# Designing a minibinder against a ComFB family protein

A lysine sits amid the binding site on our target, a late competence development ComFB family protein from Oscillospiraceae. It offers a hydrocarbon stem for packing and a charged tip for polar partners.

Target sequence: MESYRNIMEDMVEEMYLKLKNDLDCCQCERCHNDIIAYALNRLPPHYVVSAAGALYAKTFLLEKQHEMDIAAELSKAAVLVRQHPRHEQETSA

Starting binder, 92 residues: SSERMRRLLNAFLRALIESVFRDLAKEIRRLLEAGDIKEAKEMLEFAKDIFKKMLKKIKKDPRISDEEYEKFRKMIRENYEKLIALYERLSQ

The predicted pose of the binder on its target:
Amino acid sequence: MESYRNIMEDMVEEMYLKLKNDLDCCQCERCHNDIIAYALNRLPPHYVVSAAGALYAKTFLLEKQHEMDIAAELSKAAVLVRQHPRHEQETSA
Amino acid sequence: SSERMRRLLNAFLRALIESVFRDLAKEIRRLLEAGDIKEAKEMLEFAKDIFKKMLKKIKKDPRISDEEYEKFRKMIRENYEKLIALYERLSQ
């Protein structure tokens, strides 16, 4: 049974994995998820219903320069999460 | 800088190619596990068309050098070969 999905979840996660060492933020699961959630909430969603729909939608991402928007939102999210983590921070010296 | 922008574009294109591959592999596996061999074969042919469409768009992008294009073409070829191998392994 097919269900709807936002393909931007796939794209933002994959971009995070490729950029995370440049984001200067904790890479624990909580910070990872917080960064993704903040970024997704600031990016237009691309909902699809079928496997073929997802594939076609992803080819359309090649027609727009989405990489800059995704990178920008990930960077902004990383700054916010770094300043307000939802976990115990390491003790600073 | 233009080098940072080039790195971002390349990361995005690799992410997109990988994401398309994973969707295709997941669907082909699902069909084969359900016994839908003909439909899995049709999805493999569809995968070929999707990858051709992606390469055509990448080739036309002026931000992408001929050298970079060839790296993406090799990556896509390798991914398509993995889909063929998946189909052959699970359709037996």

That lysine is the target's Lys58. The binder's first helix runs across it, while the second lies against the target's Leu55, Tyr56 and Thr59. All structures and binding effects here are computed predictions, with no laboratory measurement behind them. Each mutant is made from, and compared with, the best design so far, called the parent.

## 1. L24D+I50N+K53R

Binder Leu24 and Ile50 rest on target Leu55, with Ile50 also reaching Tyr56 and sharing Thr59 with binder Lys53. What happens when this patch becomes more polar?

Result: The mutant is predicted to be strongly deleterious. Asp24 stays against Leu55, Asn50 trades its packing for a hydrogen bond to Thr59, and Arg53 only grazes the target. Lost hydrophobic cover is the likely cost.

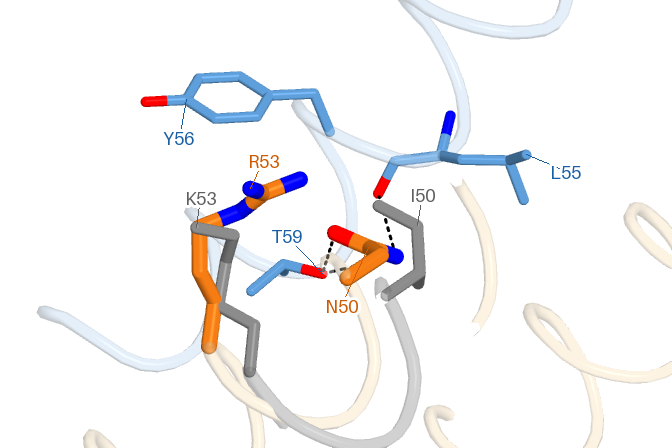
I50N and K53R near target Leu55, Tyr56 and Thr59, with old side chains gray, new ones orange and target residues blue. Only one of the repeated predictions is pictured each time, with dashes for its possible hydrogen bonds; some don't hold up in repeat predictions, and the text doesn't count them.

## 2. A11I+F12Y+A15K+E27V

Binder Phe12 nestles among target residues including Met11, Met15 and Ile70. Both alanines touch target Lys18, and Glu27 meets target Ala51. How does the first helix take these changes?

Result: Affinity is expected to fall sharply, and no reliable binding pose emerges. A buried hydroxyl at 12 or a positive charge beside Lys18 could be responsible.

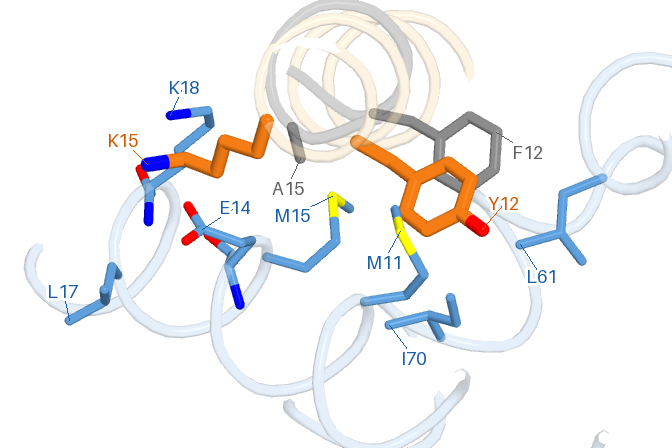
F12Y and A15K laid onto the parent's pose, near target Met11, Met15 and Lys18.

## 3. A11D+L16Y+R22H+D23Y

Binder Ala11 touches target Lys18, and Leu16 sits among target Met11, Lys58 and Leu62. Arg22 pairs with target Glu14, and Asp23 with target Arg5 and Lys58. What do an acid and three rings do here?

Result: They are predicted to be highly deleterious, leaving the binder's placement uncertain. Crowding and lost salt bridges are both plausible causes.

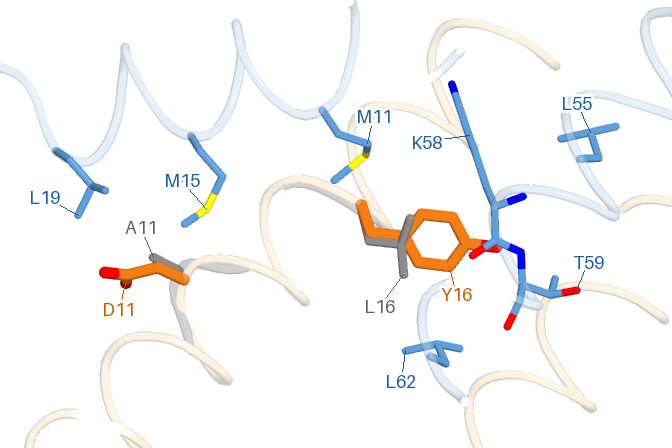
L16Y and A11D laid onto the parent's pose, near target Met11, Leu19, Lys58 and Leu62.

## 4. A11E+S19E+R22H+E27A

Binder Ser19 hydrogen-bonds to target Lys58, while Ala11, Arg22 and Glu27 meet target Lys18, Glu14 and Ala51, respectively. What if we redistribute the charges?

Result: This is expected to reduce affinity greatly. No dependable pose is found, though Glu19 might be repelled by the target's Asp10 and Glu14.

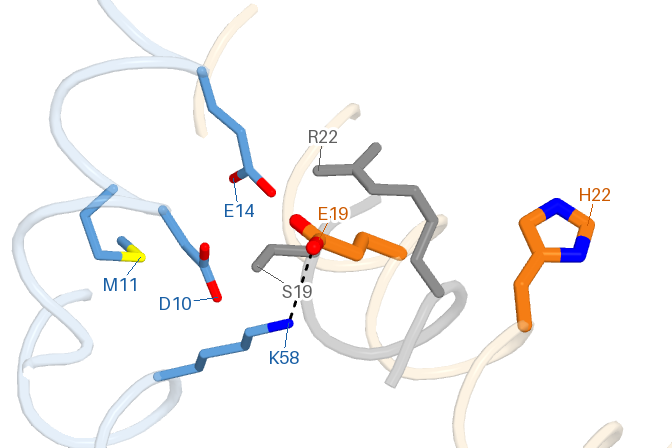
S19E and R22H near target Asp10, Glu14 and Lys58.

## 5. D49E

Asp49, on the binder's second helix, has no lasting contact with the target. Does a longer acid matter?

Result: The change is predicted to be neutral and is not kept. Binder Leu9 picks up target Glu67, but Glu49 stays outside the interface, which probably explains the indifference.

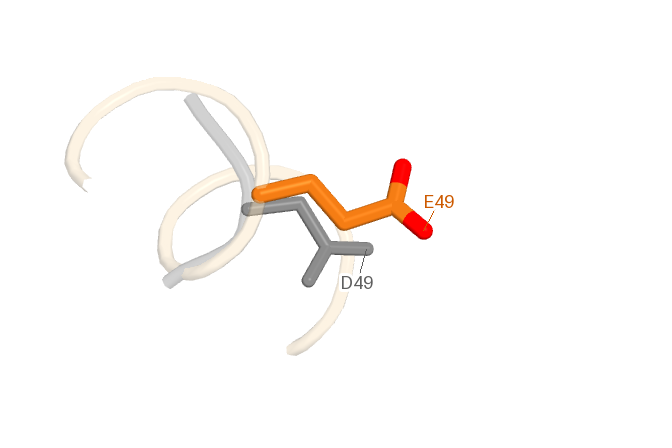
D49E, with no target residue close enough to draw.

## 6. A11M+D23E+L24R+M54H

Binder Ala11, Leu24 and Met54 lie against target Lys18, Leu55 and Leu62, respectively, and Asp23 bridges target Arg5 and Lys58. What comes of three longer side chains and a histidine?

Result: The combination is predicted to be deleterious. The binder adopts a different pose, with Glu23 and Arg24 hydrogen-bonding to target Thr59 and nearby backbone. These bonds apparently do not repay the loss of the original fit and Asp23's salt bridges.

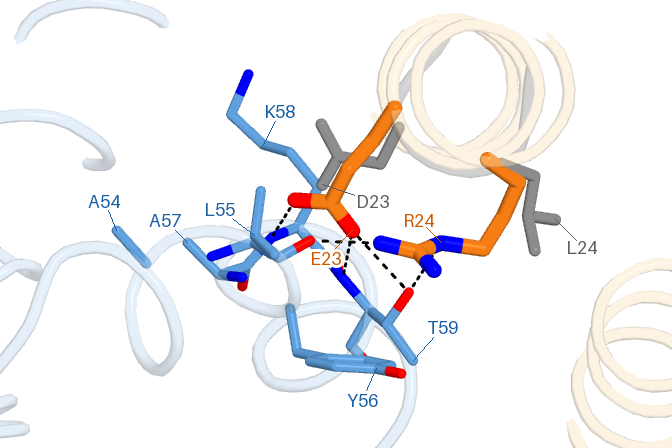
D23E and L24R near target Leu55, Lys58 and Thr59, with the parent laid onto the new pose.

## 7. M5R+K53L+Y80R

Binder Met5 leans on target Met68 and Lys53 on target Thr59, while Tyr80, on the third helix, makes no steady contact. How do two arginines and a leucine fare?

Result: They are expected to enhance affinity, and this mutant becomes the parent. Positions 5 and 53 keep their partners, Arg80 stays unengaged, and binder Glu18 loses both a salt bridge and a like-charge neighbor. The contacts do not clearly explain the gain.

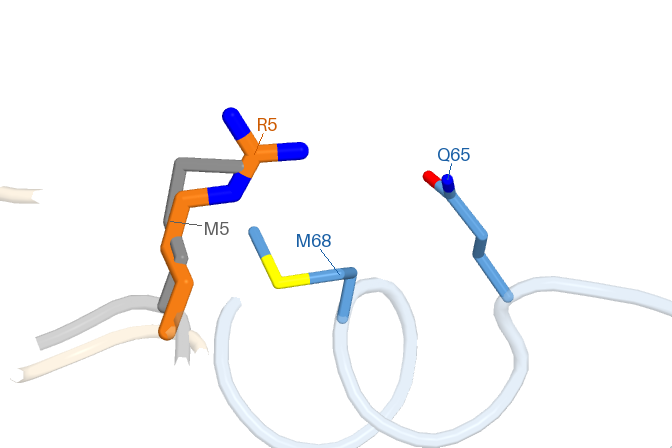
M5R near target Gln65 and Met68.

## 8. V20W

Binder Val20 fits against target Leu55 and Lys58. What does a much larger hydrophobic residue do?

Result: A large reduction in affinity is expected. Trp20 reaches target Thr59 and hydrogen-bonds to the Leu55 backbone, but binder Ser19 and Ile50 lose their packing against Lys58 and Leu55. The ring seems to wedge its neighbors away.

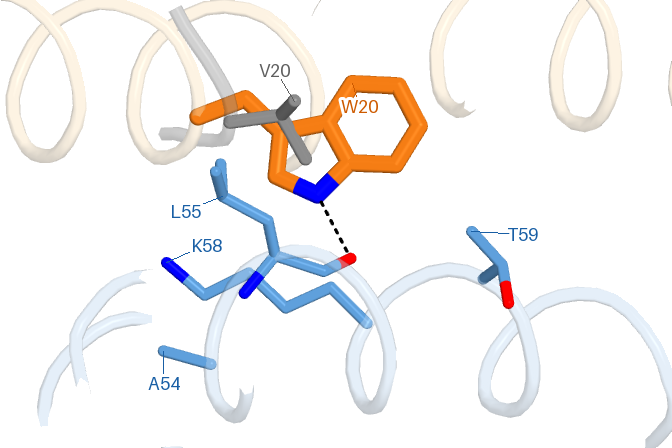
V20W near target Leu55, Lys58 and Thr59.

## 9. D23W

Binder Asp23 pairs with target Arg5 and Lys58 but also lies near the target's like-charged Asp10. What if we trade charge for surface?

Result: The trade is predicted to be strongly deleterious. Trp23 spreads over target Arg5, Ala51, Ala54 and Lys58 and hydrogen-bonds to Asp10. The salt bridges it removes were probably worth more.

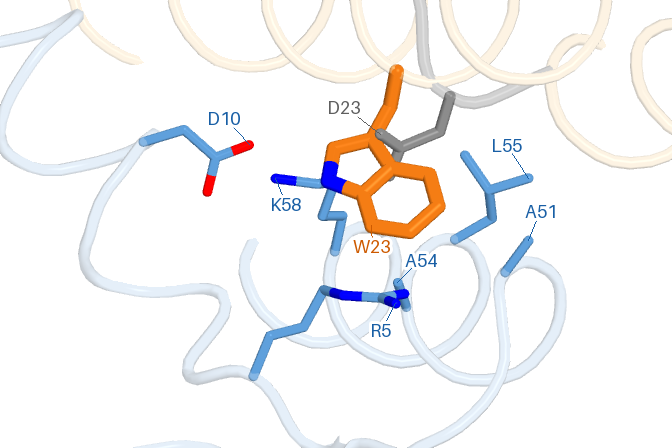
D23W near target Arg5, Asp10 and Lys58.

## 10. L16W+S19G+F46A

Binder Leu16 and Ser19 both meet target Lys58, and Phe46 covers target Ala52, Leu55 and Tyr56. Suppose the first grows while the others shrink?

Result: Expected affinity drops steeply, with no trustworthy pose. Tryptophan may crowd the interface, while glycine removes a hydrogen bond and may loosen the helix.

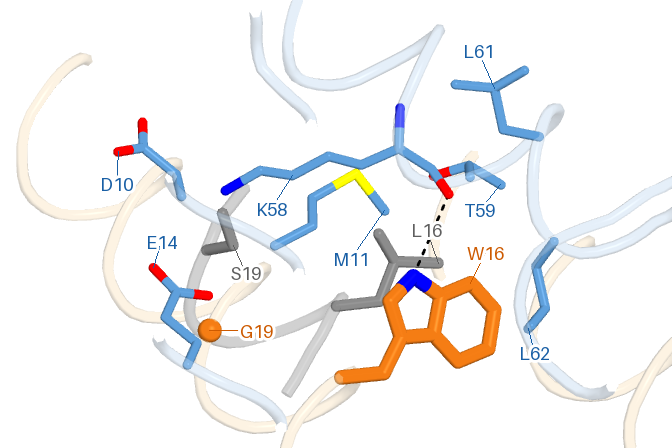
L16W and S19G near target Met11, Lys58 and Leu62.

## 11. L13F+A15W+L24Y

Binder Leu13 brushes target Leu62, Ala15 touches target Glu14, and Leu24 rests on target Leu55. How are aromatic rings received?

Result: They are predicted to be very deleterious. Trp15 contacts target Met11, Glu14, Met15 and their neighbors, but the pose shifts and binder Arg5, Ala11 and Phe12 lose contacts. The added bulk probably displaces the helix.

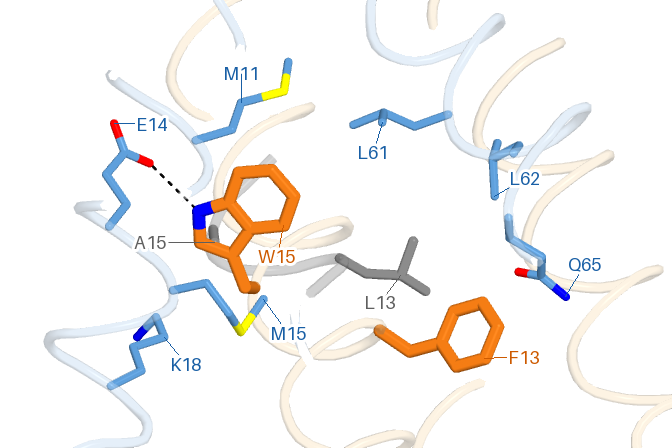
A15W and L13F near target Met11, Glu14, Lys18 and Leu62.

## 12. A11W+V20W+K57H

Binder Ala11 touches target Lys18, Val20 meets target Leu55 and Lys58, and Lys57 forms a salt bridge with target Glu63. Does Trp20 behave differently in this company?

Result: This mutant, too, is expected to reduce affinity sharply. Binder Ser19 and Ile50 lose the same packing as with V20W alone, and His57 swaps the salt bridge for a hydrogen bond to target Leu62's backbone. Trp20 may be explanation enough.

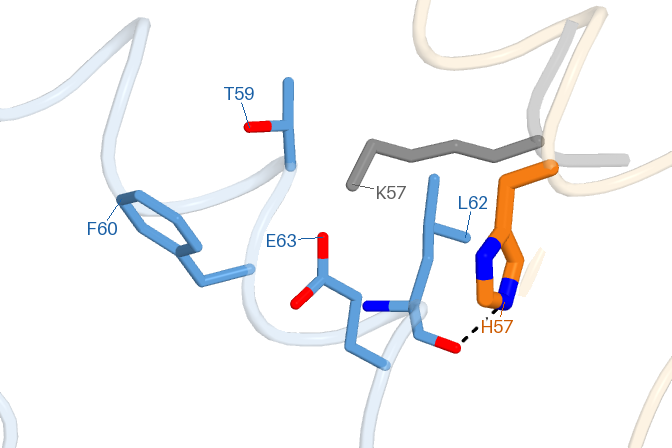
K57H near target Leu62 and Glu63.

## 13. R5L+A11D+S19H

Binder Arg5, Ala11 and Ser19 meet target Met68, Lys18 and Lys58, respectively. What follows when all three are replaced?

Result: The effect is predicted to be strongly deleterious. Leu5 scarcely reaches Met68, Asp11 touches Lys18 without a salt bridge, and His19 hydrogen-bonds to target Glu14 instead of Lys58. Losing the serine's bond may contribute.

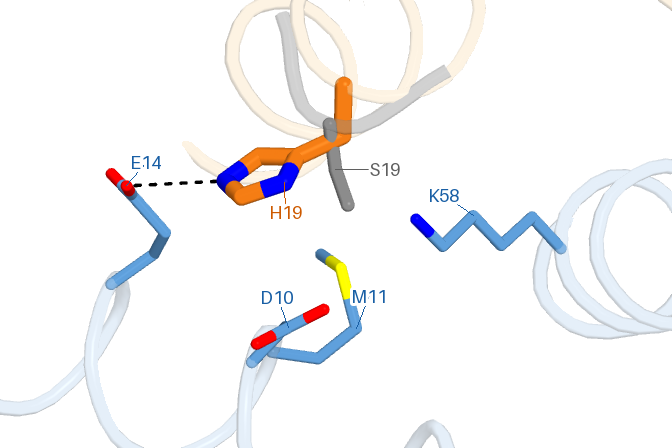
S19H near target Asp10, Glu14 and Lys58.

## 14. S19E+L53Y+R63E

Binder Ser19 bonds to target Lys58, Leu53 touches target Thr59, and the loop residue Arg63 pairs with target Glu67. What do two acids and a tyrosine bring?

Result: They are expected to reduce affinity severely, and the pose is unresolved. Both glutamates would sit near target acids, so repulsion is a reasonable guess.

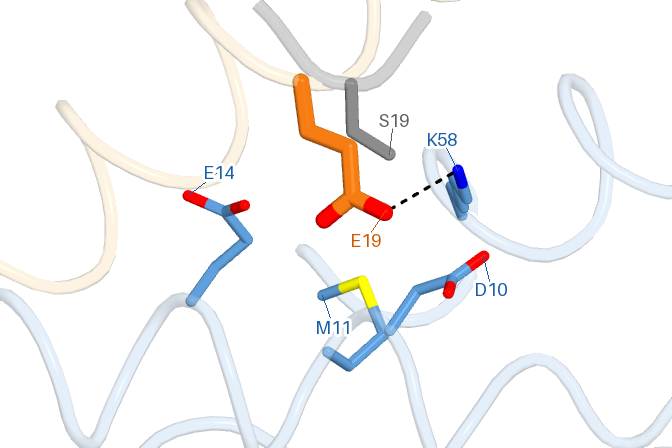
S19E near target Asp10, Glu14 and Lys58.

## 15. F46I

Binder Phe46 lies over target Ala52, Leu55 and Tyr56. How much does its ring matter?

Result: The change is predicted to be neutral, and the parent stays. Ile46 only skims those residues, while binder Glu18 regains its salt bridge to target Lys18. The ring appears dispensable, or its loss is offset.

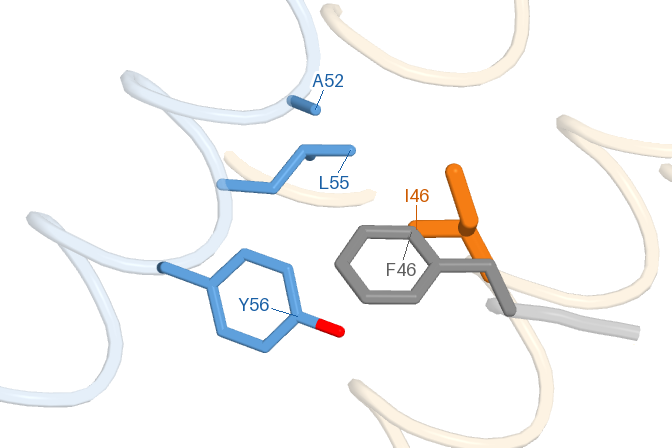
F46I near target Ala52, Leu55 and Tyr56.

## 16. A11L

Binder Ala11, against target Lys18, has so far changed only alongside other residues. What does leucine do alone?

Result: It is predicted to be beneficial and joins the parent. Leu11 keeps the Lys18 contact, perhaps covering the lysine's stem better, while binder Phe12 gains target Leu61 and Glu18 pairs with Lys18. The earlier losses with hydrophobic residues here may have come from their companion changes.

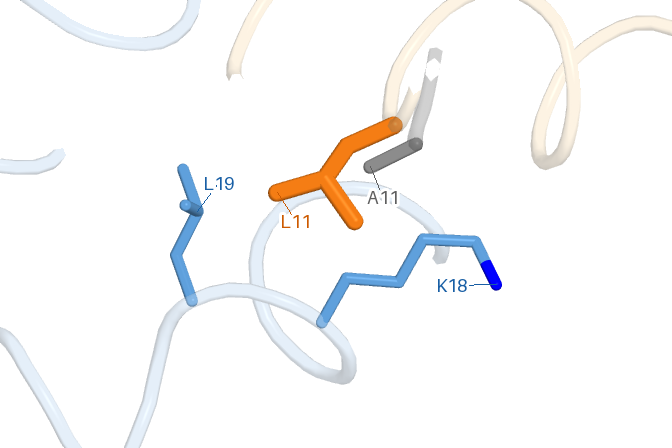
A11L near target Lys18 and Leu19.

## 17. L8I+R14E+L16V+M54A

Binder Leu8 contacts target Leu19, Met68 and Ala71, Arg14 grazes target Lys18, and Leu16 and Met54 share target Leu62. What if we reshape one side chain, reverse a charge and trim two others?

Result: The set is expected to enhance affinity and is carried forward. Binder Glu14 forms a salt bridge with Lys18, Ile8 exchanges target Leu19 for Glu67, Val16 retains target Met11 and Leu62, and Ala54 makes only faint contact. The new charge pair is a plausible cause, but no mutant isolates it.

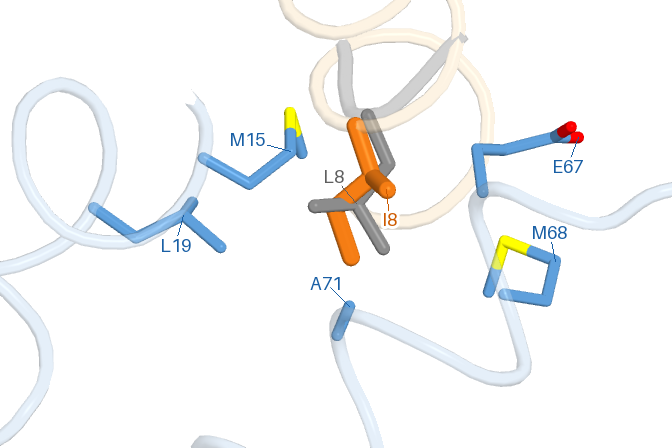
L8I near target Leu19, Glu67, Met68 and Ala71.

## 18. M43F+I50R+R63W

Binder Met43 just reaches target Leu55, Ile50 covers target Leu55 and Tyr56, and Arg63 pairs with target Glu67. How do larger residues fare here?

Result: They are predicted to be highly deleterious. Phe43 adds packing, but Arg50 leaves Leu55 and hydrogen-bonds to target Thr59, and Trp63 finds no steady partner. Charge in a hydrophobic patch and the lost salt bridge probably outweigh the addition.

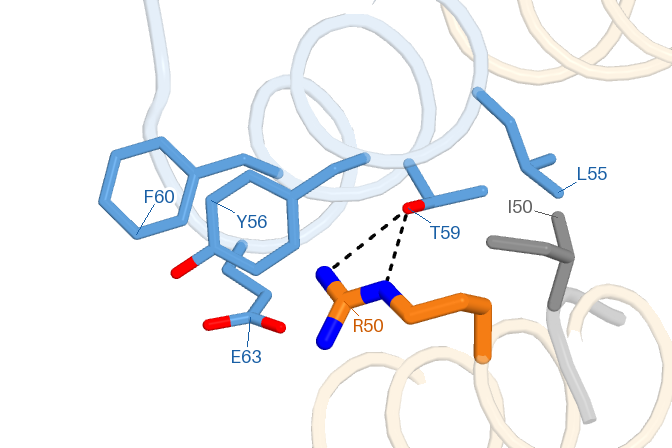
I50R near target Leu55, Tyr56 and Thr59.

## What this target wants

The best design is mutant 17, which carries M5R+L8I+A11L+R14E+L16V+K53L+M54A+Y80R. Its modelled interface is confident, and its expected affinity is greatly enhanced over the start.

Final sequence: SSERRRRILNLFLEAVIESVFRDLAKEIRRLLEAGDIKEAKEMLEFAKDIFKLALKKIKKDPRISDEEYEKFRKMIRENREKLIALYERLSQ

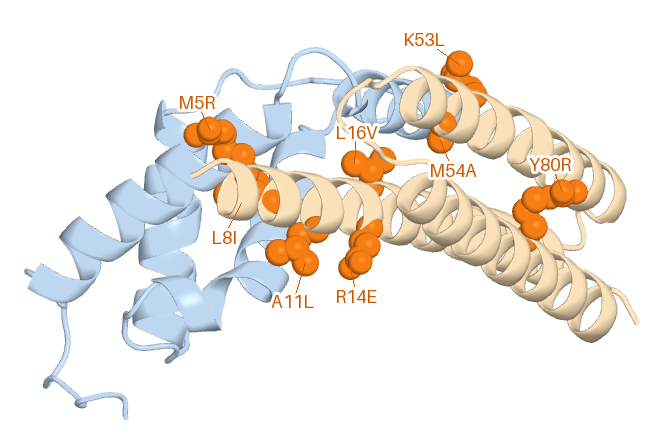
The final complex, with the target pale blue, the binder pale orange and side chains that differ from the start as orange spheres.

Around target Lys58, the predictions favor compact binder residues: serine at 19 for a hydrogen bond, valine at 20 for packing, and aspartate at 23, which also pairs with target Arg5. They favor aliphatic residues at 24 and 50 over target Leu55, Phe12 against target Met15 and Leu61, alanine at 15, and modest hydrophobic residues at 8 and 16. Position 46 accepts phenylalanine or isoleucine.

At target Lys18, the preferred design places leucine at 11 and acids at 14 and 18. It keeps binder Arg7, Arg22, Lys57 and Arg63 opposite target Asp22, Glu14, Glu63 and Glu67. Among these preferences, only those at 11, 20, 23 and 46 rest on single changes, so the others are less certain.

The predictions disfavor tryptophan at 20 or 23 and, more tentatively, large rings at 15 or 16, acids at 19, and polar residues at 24 or 50. They favor preserving the close fit around target Leu55 and Lys58 over adding contacts that disturb it.